The starting design is a 68-residue minibinder that sits against a mostly helical face of its target, a DUF2383 domain-containing protein from Clostridia. All structures here are models, and whether a change helps or harms binding is computed, with no experimental confirmation.

Target: MNQTVSLLKEIWSGARQGLESLRAILDITDDTNFRNELYNQETQYQNIVRDAENQLAAQNDRPDGVNAMTRVCTWTGIRMDTFANKSTPHLIGMIIQGNTMGIIEITKVRADYPEADQNAHSLAAALITLQQDNIDRCLPLLQQAEALTAAR

Starting design: EEEKLSKLDFSDLSSKPIRVLSRALRLFMRRAGQDPSFVDRFIGALKRGDQEQIDDFIDFLREFFNIQ

The predicted pose of the binder on its target:
Amino acid sequence: MNQTVSLLKEIWSGARQGLESLRAILDITDDTNFRNELYNQETQYQNIVRDAENQLAAQNDRPDGVNAMTRVCTWTGIRMDTFANKSTPHLIGMIIQGNTMGIIEITKVRADYPEADQNAHSLAAALITLQQDNIDRCLPLLQQAEALTAAR
Amino acid sequence: EEEKLSKLDFSDLSSKPIRVLSRALRLFMRRAGQDPSFVDRFIGALKRGDQEQIDDFIDFLREFFNIQ
């Protein structure tokens, strides 16, 4: 089995799930600071997706697809739950949750494919770093949003 | 048997990644009324590369977040 292709497909899938989820939240939230953060995350996730696609193409392969086949996405319930609770603290919490599970999933996937080439492992590390930075930026946003909600 | 490659995965993470992940997981455990000491056990499993415990923790987290 080609471990490089397997790792790249998992990186692509994780980044696509993050990208799809944040776009769904962008369609819902009107909080300007949170929207600006999500645009930043969108750009960074798009870069990971593009790099994964480029590395797969160099292997004469392509992603498996983005449809509902990725049912293990930790963000699957976001749309239904988000329709019921559109508060800014809730939505920020869902972004933190998705990035947290993303880090954990990619860390496990790297262990499954130790012989994948260095470029694929570097991309996995880049995705992990992005998701950590997203959490780090979103935690104070959540605290701020919670304080404003409590003040009302 | 040789050391599992899970150690390599976590050795690629800086101390910042561990700190950020721990903070996020503690937040979610507290919001759900769960014991945050779970987080220490999970982070320990990641650092040791204990694949079976990591898999168990991942299964728990998927169920935990999907049940909300």

The binder's second helix lies along target Ile96, Thr100, Ile104, Ile135 and Leu139, and forms salt bridges with target Asp133, Asp136 and Glu146. Its fourth helix covers target Met101 and Ile104 and pairs with target Glu105 and Lys108, while an early loop reaches target Arg110. Each trial alters the incumbent, the best design so far, and is compared with it.

Trial 1 combines p.Leu5His, p.Ser6Tyr, p.Phe65Thr and p.Gln68His. Leu5 and Ser6, in the first helix, make no lasting contact; Phe65, in the fourth, rests on target Gln97 and Met101; terminal Gln68 grazes target Asp81 and Gln97. Predicted affinity decreases, and the variant cannot be placed reliably. Losing the ring over the methionine is a plausible but unisolated cause.

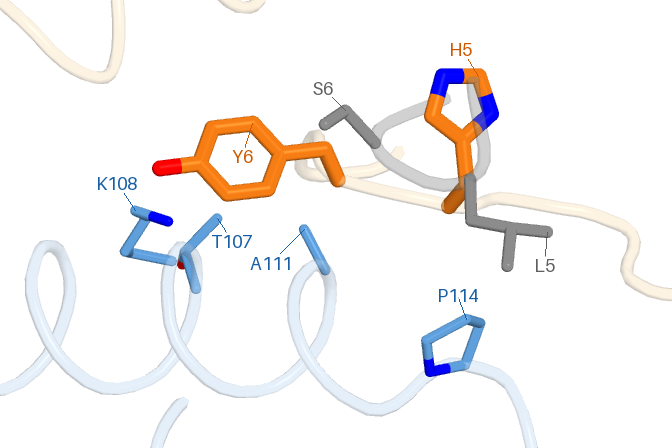
Changes p.Ser6Tyr and p.Leu5His with target Thr107, Lys108, Ala111 and Pro114 (old side chains gray, new ones orange, target residues blue). Dashes in these pictures mark polar contacts in a single prediction; the text goes by what most predictions agree on, which may be fewer bonds.

Trial 2 makes p.Arg31Tyr in the second helix, where the arginine lies against target Leu142 and pairs with target Glu146. The change is predicted to impair binding. No dependable model of the complex emerges, but tyrosine lacks the charge for that salt bridge, which may explain the decline.

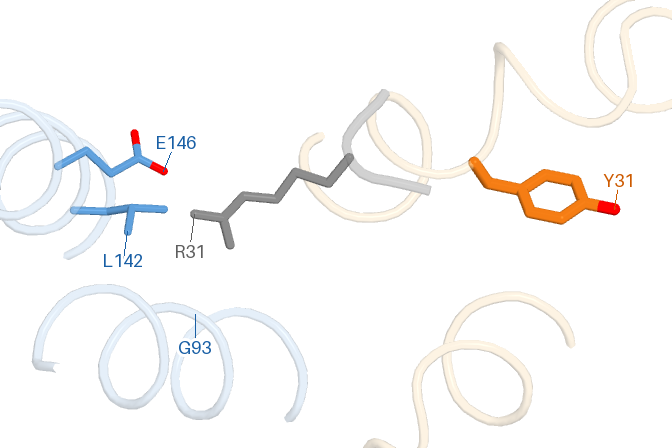
Change p.Arg31Tyr, overlaid on the earlier pose, with target Leu142 and Glu146.

Trial 3 introduces p.Val20Asp, p.Leu27Trp, p.Phe28Leu and p.Asn66Thr. In the second helix, Val20 meets target Gln132 and Ile135, Leu27 brushes target Leu139 and Leu142, and Phe28 covers target Ile96 and Gln97; loop residue Asn66 skims target Thr74. The variant is inferior by the score, and its placement is uncertain. An aspartate near target Asp136 or a bulky tryptophan could be responsible, but the effects cannot be separated.

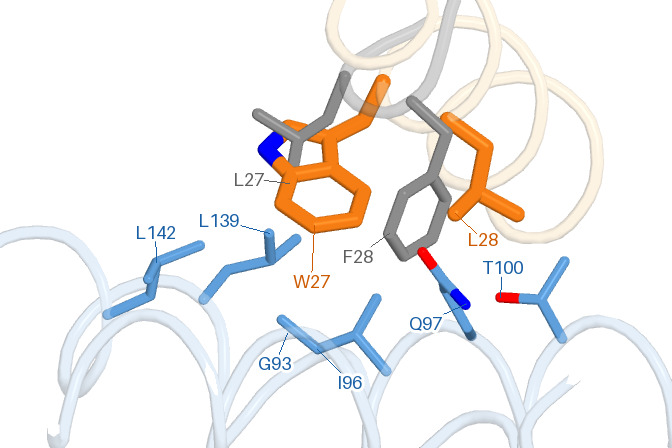
Changes p.Phe28Leu and p.Leu27Trp with target Ile96, Gln97, Leu139 and Leu142.

Trial 4 pairs p.Phe28Tyr with p.Phe65Glu. Both rings touch target Gln97, the first also target Ile96 and the second target Met101. Predicted affinity is lower, with no trustworthy binding mode. Each change brings polar atoms to a greasy contact, where shedding their water may be costly.

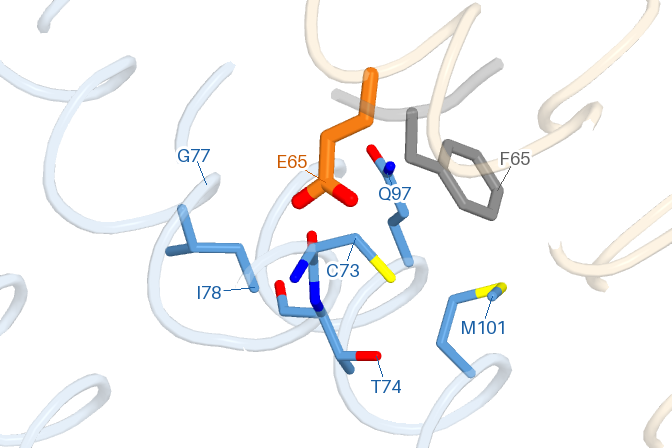
Change p.Phe65Glu with target Thr74, Gln97 and Met101.

Trial 5 comprises p.Phe28His, p.Arg31Phe, p.Leu61Lys and p.Asn66Met. Phe28 and Arg31 hold target Ile96, Gln97, Leu142 and Glu146 between them; Leu61, in the fourth helix, sits on target Met101, and Asn66 just reaches target Thr74. The set is predicted to impair binding, and its contacts are unresolved. It removes a salt bridge and makes nonpolar positions polar, and either could matter.

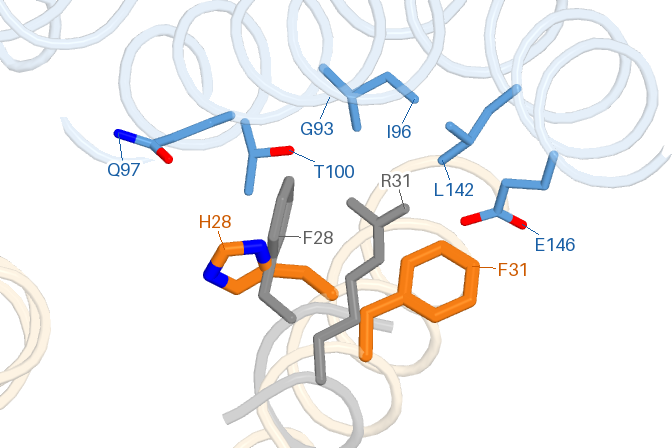
Changes p.Phe28His and p.Arg31Phe, overlaid on the earlier pose, with target Ile96, Gln97, Leu142 and Glu146.

Trial 6 tests p.Arg62His at the fourth-helix salt bridge to target Glu105. Predicted affinity is essentially unchanged, and the incumbent stays. Histidine is shorter and mostly neutral, so the bridge may contribute little, although the variant's position is too uncertain to tell.

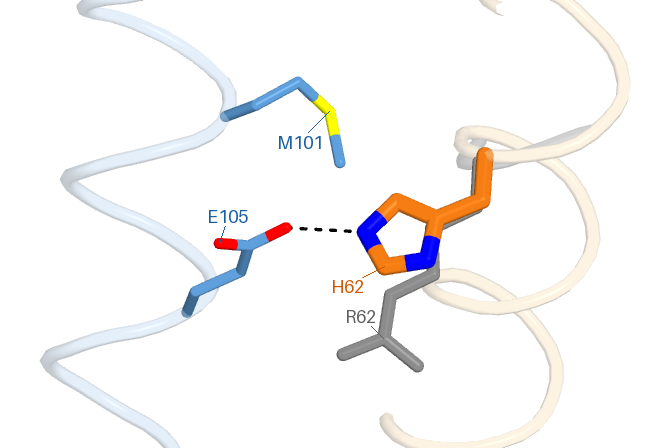
Change p.Arg62His with target Met101 and Glu105.

Trial 7 applies p.Leu5Phe, p.Phe10Asn, p.Arg23Glu and p.Arg31Pro. Leu5 has no regular partner, and loop residue Phe10 lightly touches target Thr107. In the second helix, Arg23 engages target Asp136 and Leu139, and Arg31 target Glu146 and Leu142. Predicted affinity decreases, without a credible docked structure. Charge reversal beside an aspartate and a helix-disrupting proline are both reasonable suspects.

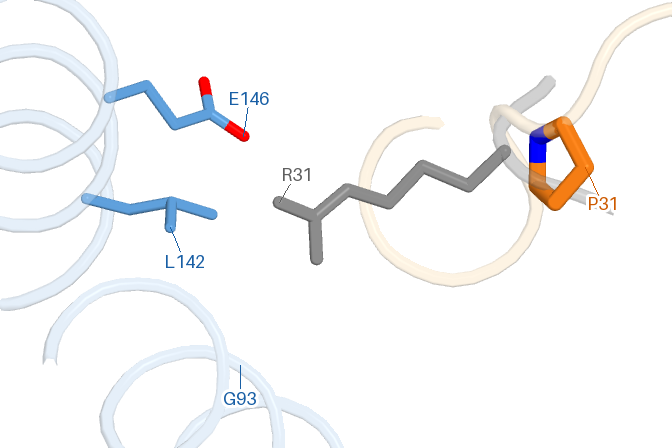
Change p.Arg31Pro, overlaid on the earlier pose, with target Leu142 and Glu146.

Trial 8 joins p.Phe28Asn, over target Ile96 and Gln97, to p.Asp55Gln, at a fourth-helix salt bridge with target Lys108. By the score the pair is inferior, and its orientation remains unsettled. Reduced nonpolar cover, the lost charge or both may be the cause.

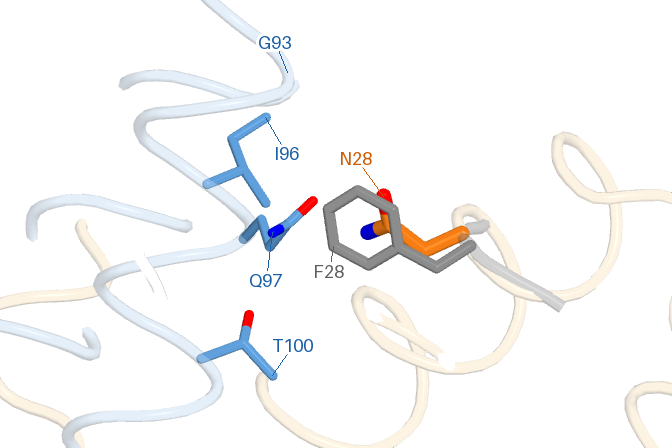
Change p.Phe28Asn, overlaid on the earlier pose, with target Ile96, Gln97 and Thr100.

Trial 9 consists of p.Leu25Ala and p.Leu61Ala, whose leucines lean on target Thr100 and Met101 from the second and fourth helices. Predicted affinity is lower. The complex is poorly defined, but methyl groups probably leave gaps where the leucines fill the interface.

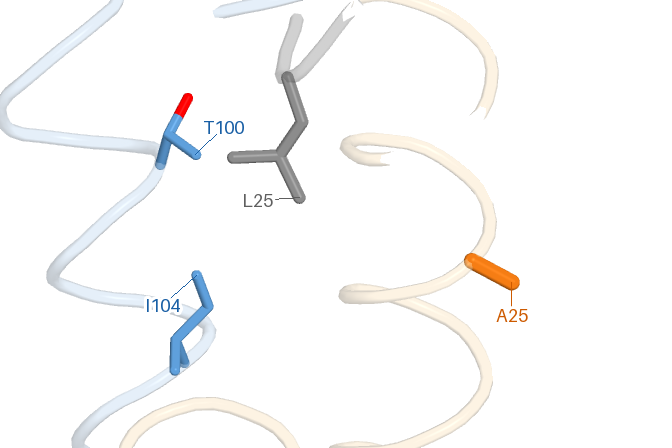
Change p.Leu25Ala, overlaid on the earlier pose, with target Thr100 and Ile104.

Trial 10 makes p.Ala24Asp, midway along the second helix and against target Thr100. This is predicted to impair binding. With no reliable pose, the likeliest inference is that a carboxylate fits badly among target Ile96, Ile135 and Leu139, near acidic Asp136.

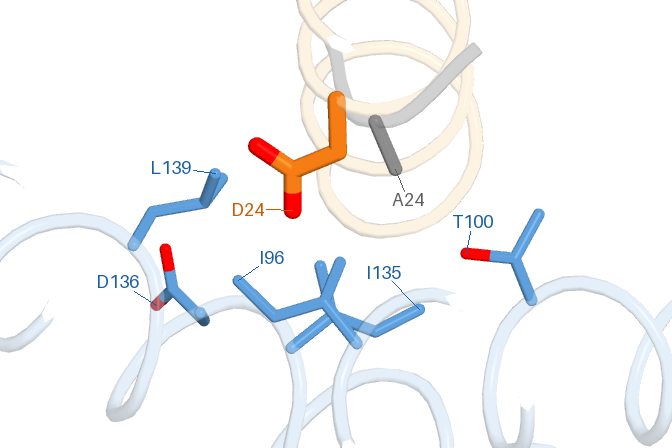
Change p.Ala24Asp, overlaid on the earlier pose, with target Ile96, Thr100, Ile135, Asp136 and Leu139.

Trial 11 brings together p.Asp12Phe, p.Leu27Lys, p.Phe28Val and p.Phe42Ile. Loop residue Asp12 pairs with target Arg110, Leu27 grazes target Leu139 and Leu142, Phe28 covers target Ile96 and Gln97, and third-helix Phe42 meets target Ile104. The variant is inferior by the score and has no convincing placement. Valine may be too short at position 28, though any of the changes could contribute.

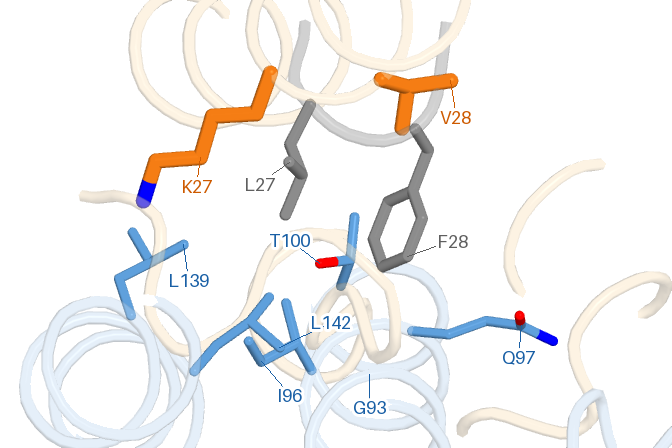
Changes p.Phe28Val and p.Leu27Lys, overlaid on the earlier pose, with target Ile96, Gln97, Leu139 and Leu142.

Trial 12 makes p.Phe28Leu alone, replacing the ring on target Ile96 and Gln97. Predicted affinity increases greatly, and the variant becomes the incumbent. Leu28 keeps both partners and adds target Thr100, while binder Ala24 now reaches target Ile135. Leucine probably lets the helix settle more snugly while preserving nonpolar cover. Its benefit in trial 3 was presumably outweighed by the accompanying changes.

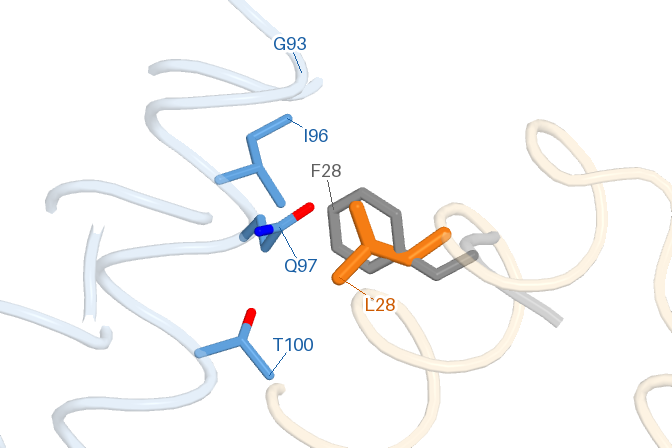
Change p.Phe28Leu with target Gly93, Ile96, Gln97 and Thr100.

Trial 13 tests p.Phe38Gly at a third-helix position with no sustained target contact. Predicted affinity is lower. Gly38 makes no such contact either, so the interface offers no explanation; removing a large side chain for helix-weakening glycine may loosen the binder's own fold.

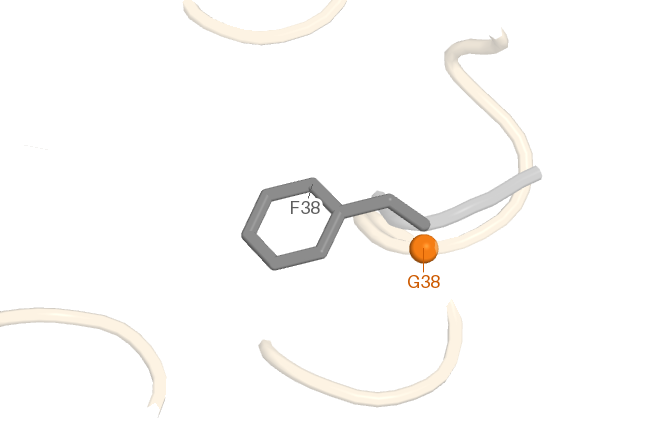
Change p.Phe38Gly, with no target residue near enough to draw.

Trial 14 combines p.Asp12Ile, p.Pro17Thr, p.Val20Thr and p.Arg62Lys. In the incumbent, Asp12 no longer holds a target partner, second-helix Pro17 rests on target Gln132, Val20 on target Gln132 and Ile135, and Arg62 pairs with target Glu105. The set is predicted to improve binding and is carried forward in full.

Thr17 hydrogen-bonds to target Gln132, including through the backbone. Thr20 keeps valine's contacts and adds a hydrogen bond to target Asp136, which the aspartate of trial 3 would be poorly suited to donate. Lys62 retains the salt bridge, and Ile12 stays unengaged. Binder Lys16 and Asp55 gain packing on target Gln132 and Lys108 respectively, while binder Leu21 leaves target Ile104. The new hydrogen bonds are a likely source of the gain, but no change is isolated.

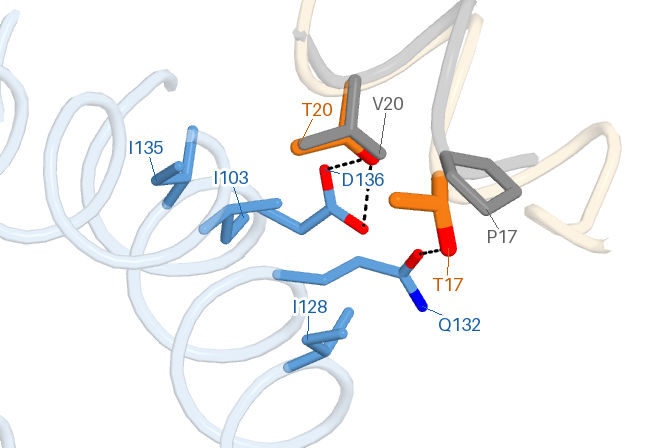
Changes p.Val20Thr and p.Pro17Thr with target Gln132, Ile135 and Asp136.

Trial 15 introduces p.Phe10His, p.Leu28Thr, p.Arg31Thr and p.Phe42Tyr. Phe10 now lies on target Thr107, Lys108 and Ala111, Leu28 on target Ile96 and Gln97, Arg31 on target Leu142 and Glu146, and Phe42 on target Ile104. Predicted affinity decreases. His10 packs against and hydrogen-bonds to target His121, and binder Leu13 and Thr17 gain target Ile128 and Ile103 respectively. Thr28, Thr31 and Tyr42, however, lose steady contact, which probably outweighs those additions.

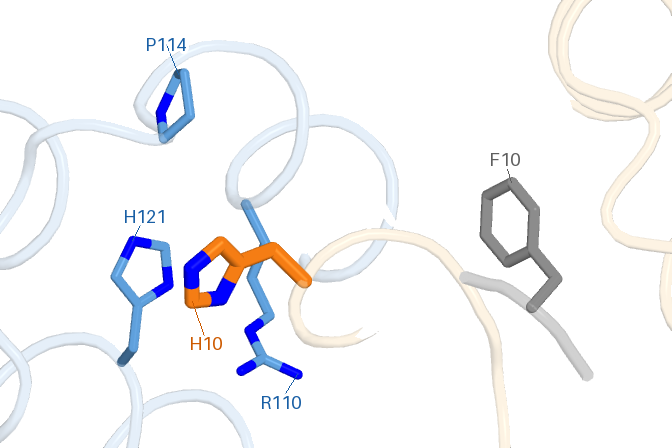
Change p.Phe10His, with the old binder overlaid on the new pose, and target Arg110, Pro114 and His121.

Trial 16 pairs p.Phe10Tyr with p.Ile58Thr. Phe10 touches target Thr107, Lys108 and Ala111, and fourth-helix Ile58 touches target Ile104 and Lys108. The variant is superior by the score, and both changes are kept. Tyr10 moves onto target Arg110, Pro114 and His121, while Thr58 preserves isoleucine's partners. Binder Ile54 takes over packing on target Lys108 from Asp55, whose salt bridge remains. A ring with a polar tip may suit the partly polar site at position 10, though the threonine could share the credit.

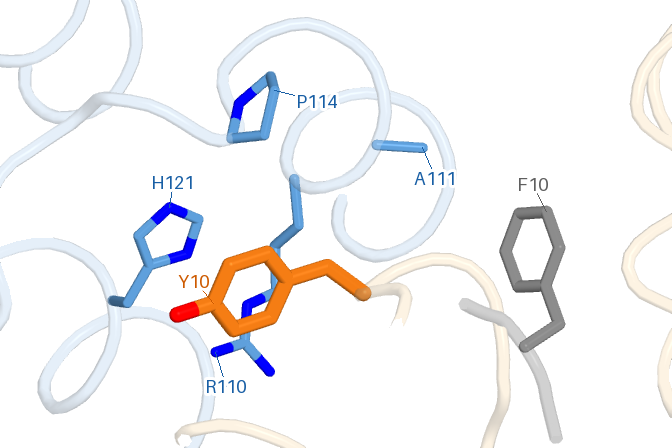
Change p.Phe10Tyr, with the old binder overlaid on the new pose, and target Arg110, Ala111, Pro114 and His121.

This variant is the best overall. Its interface is modelled with confidence, and its predicted affinity is far higher than at the start. It carries p.Phe10Tyr, p.Asp12Ile, p.Pro17Thr, p.Val20Thr, p.Phe28Leu, p.Ile58Thr and p.Arg62Lys.

Final design: EEEKLSKLDYSILSSKTIRTLSRALRLLMRRAGQDPSFVDRFIGALKRGDQEQIDDFTDFLKEFFNIQ

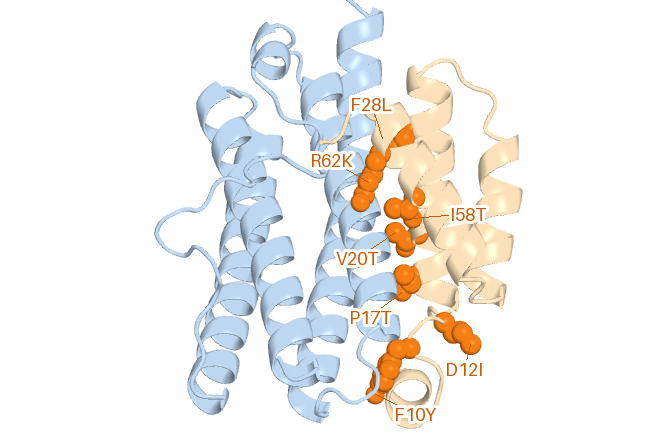
The final complex, with the target pale blue, the binder pale orange and side chains differing from the start as orange spheres.

The predictions favor a well-fitted nonpolar center with polar partners around it. The clearest preference is leucine over phenylalanine at binder position 28, against target Ile96 and Gln97. Binder Leu21, Leu25, Phe42, Leu61 and Phe65 cover target Thr100, Met101, Ile103 and Ile104, and binder Leu27 covers target Leu139 and Leu142. At the margins, the favored design has small hydrogen-bonding threonines at 17 and 20 for target Gln132 and Asp136, and tyrosine at 10 beside target Arg110, Pro114 and His121, although these arrive only in combination. Binder Arg31 appears important for target Leu142 and Glu146, and also hydrogen-bonds to the backbone of target Pro89. Binder Asp55 and Lys62 complement target Lys108 and Glu105, with position 62 seemingly tolerant.

Single changes argue against aspartate at binder position 24, tyrosine at 31 and glycine at 38, even though the last lies outside the interface. Combined changes suggest, less firmly, avoiding short or polar side chains at 28, smaller or charged ones at 61 and 65, and acidic ones facing target Asp136.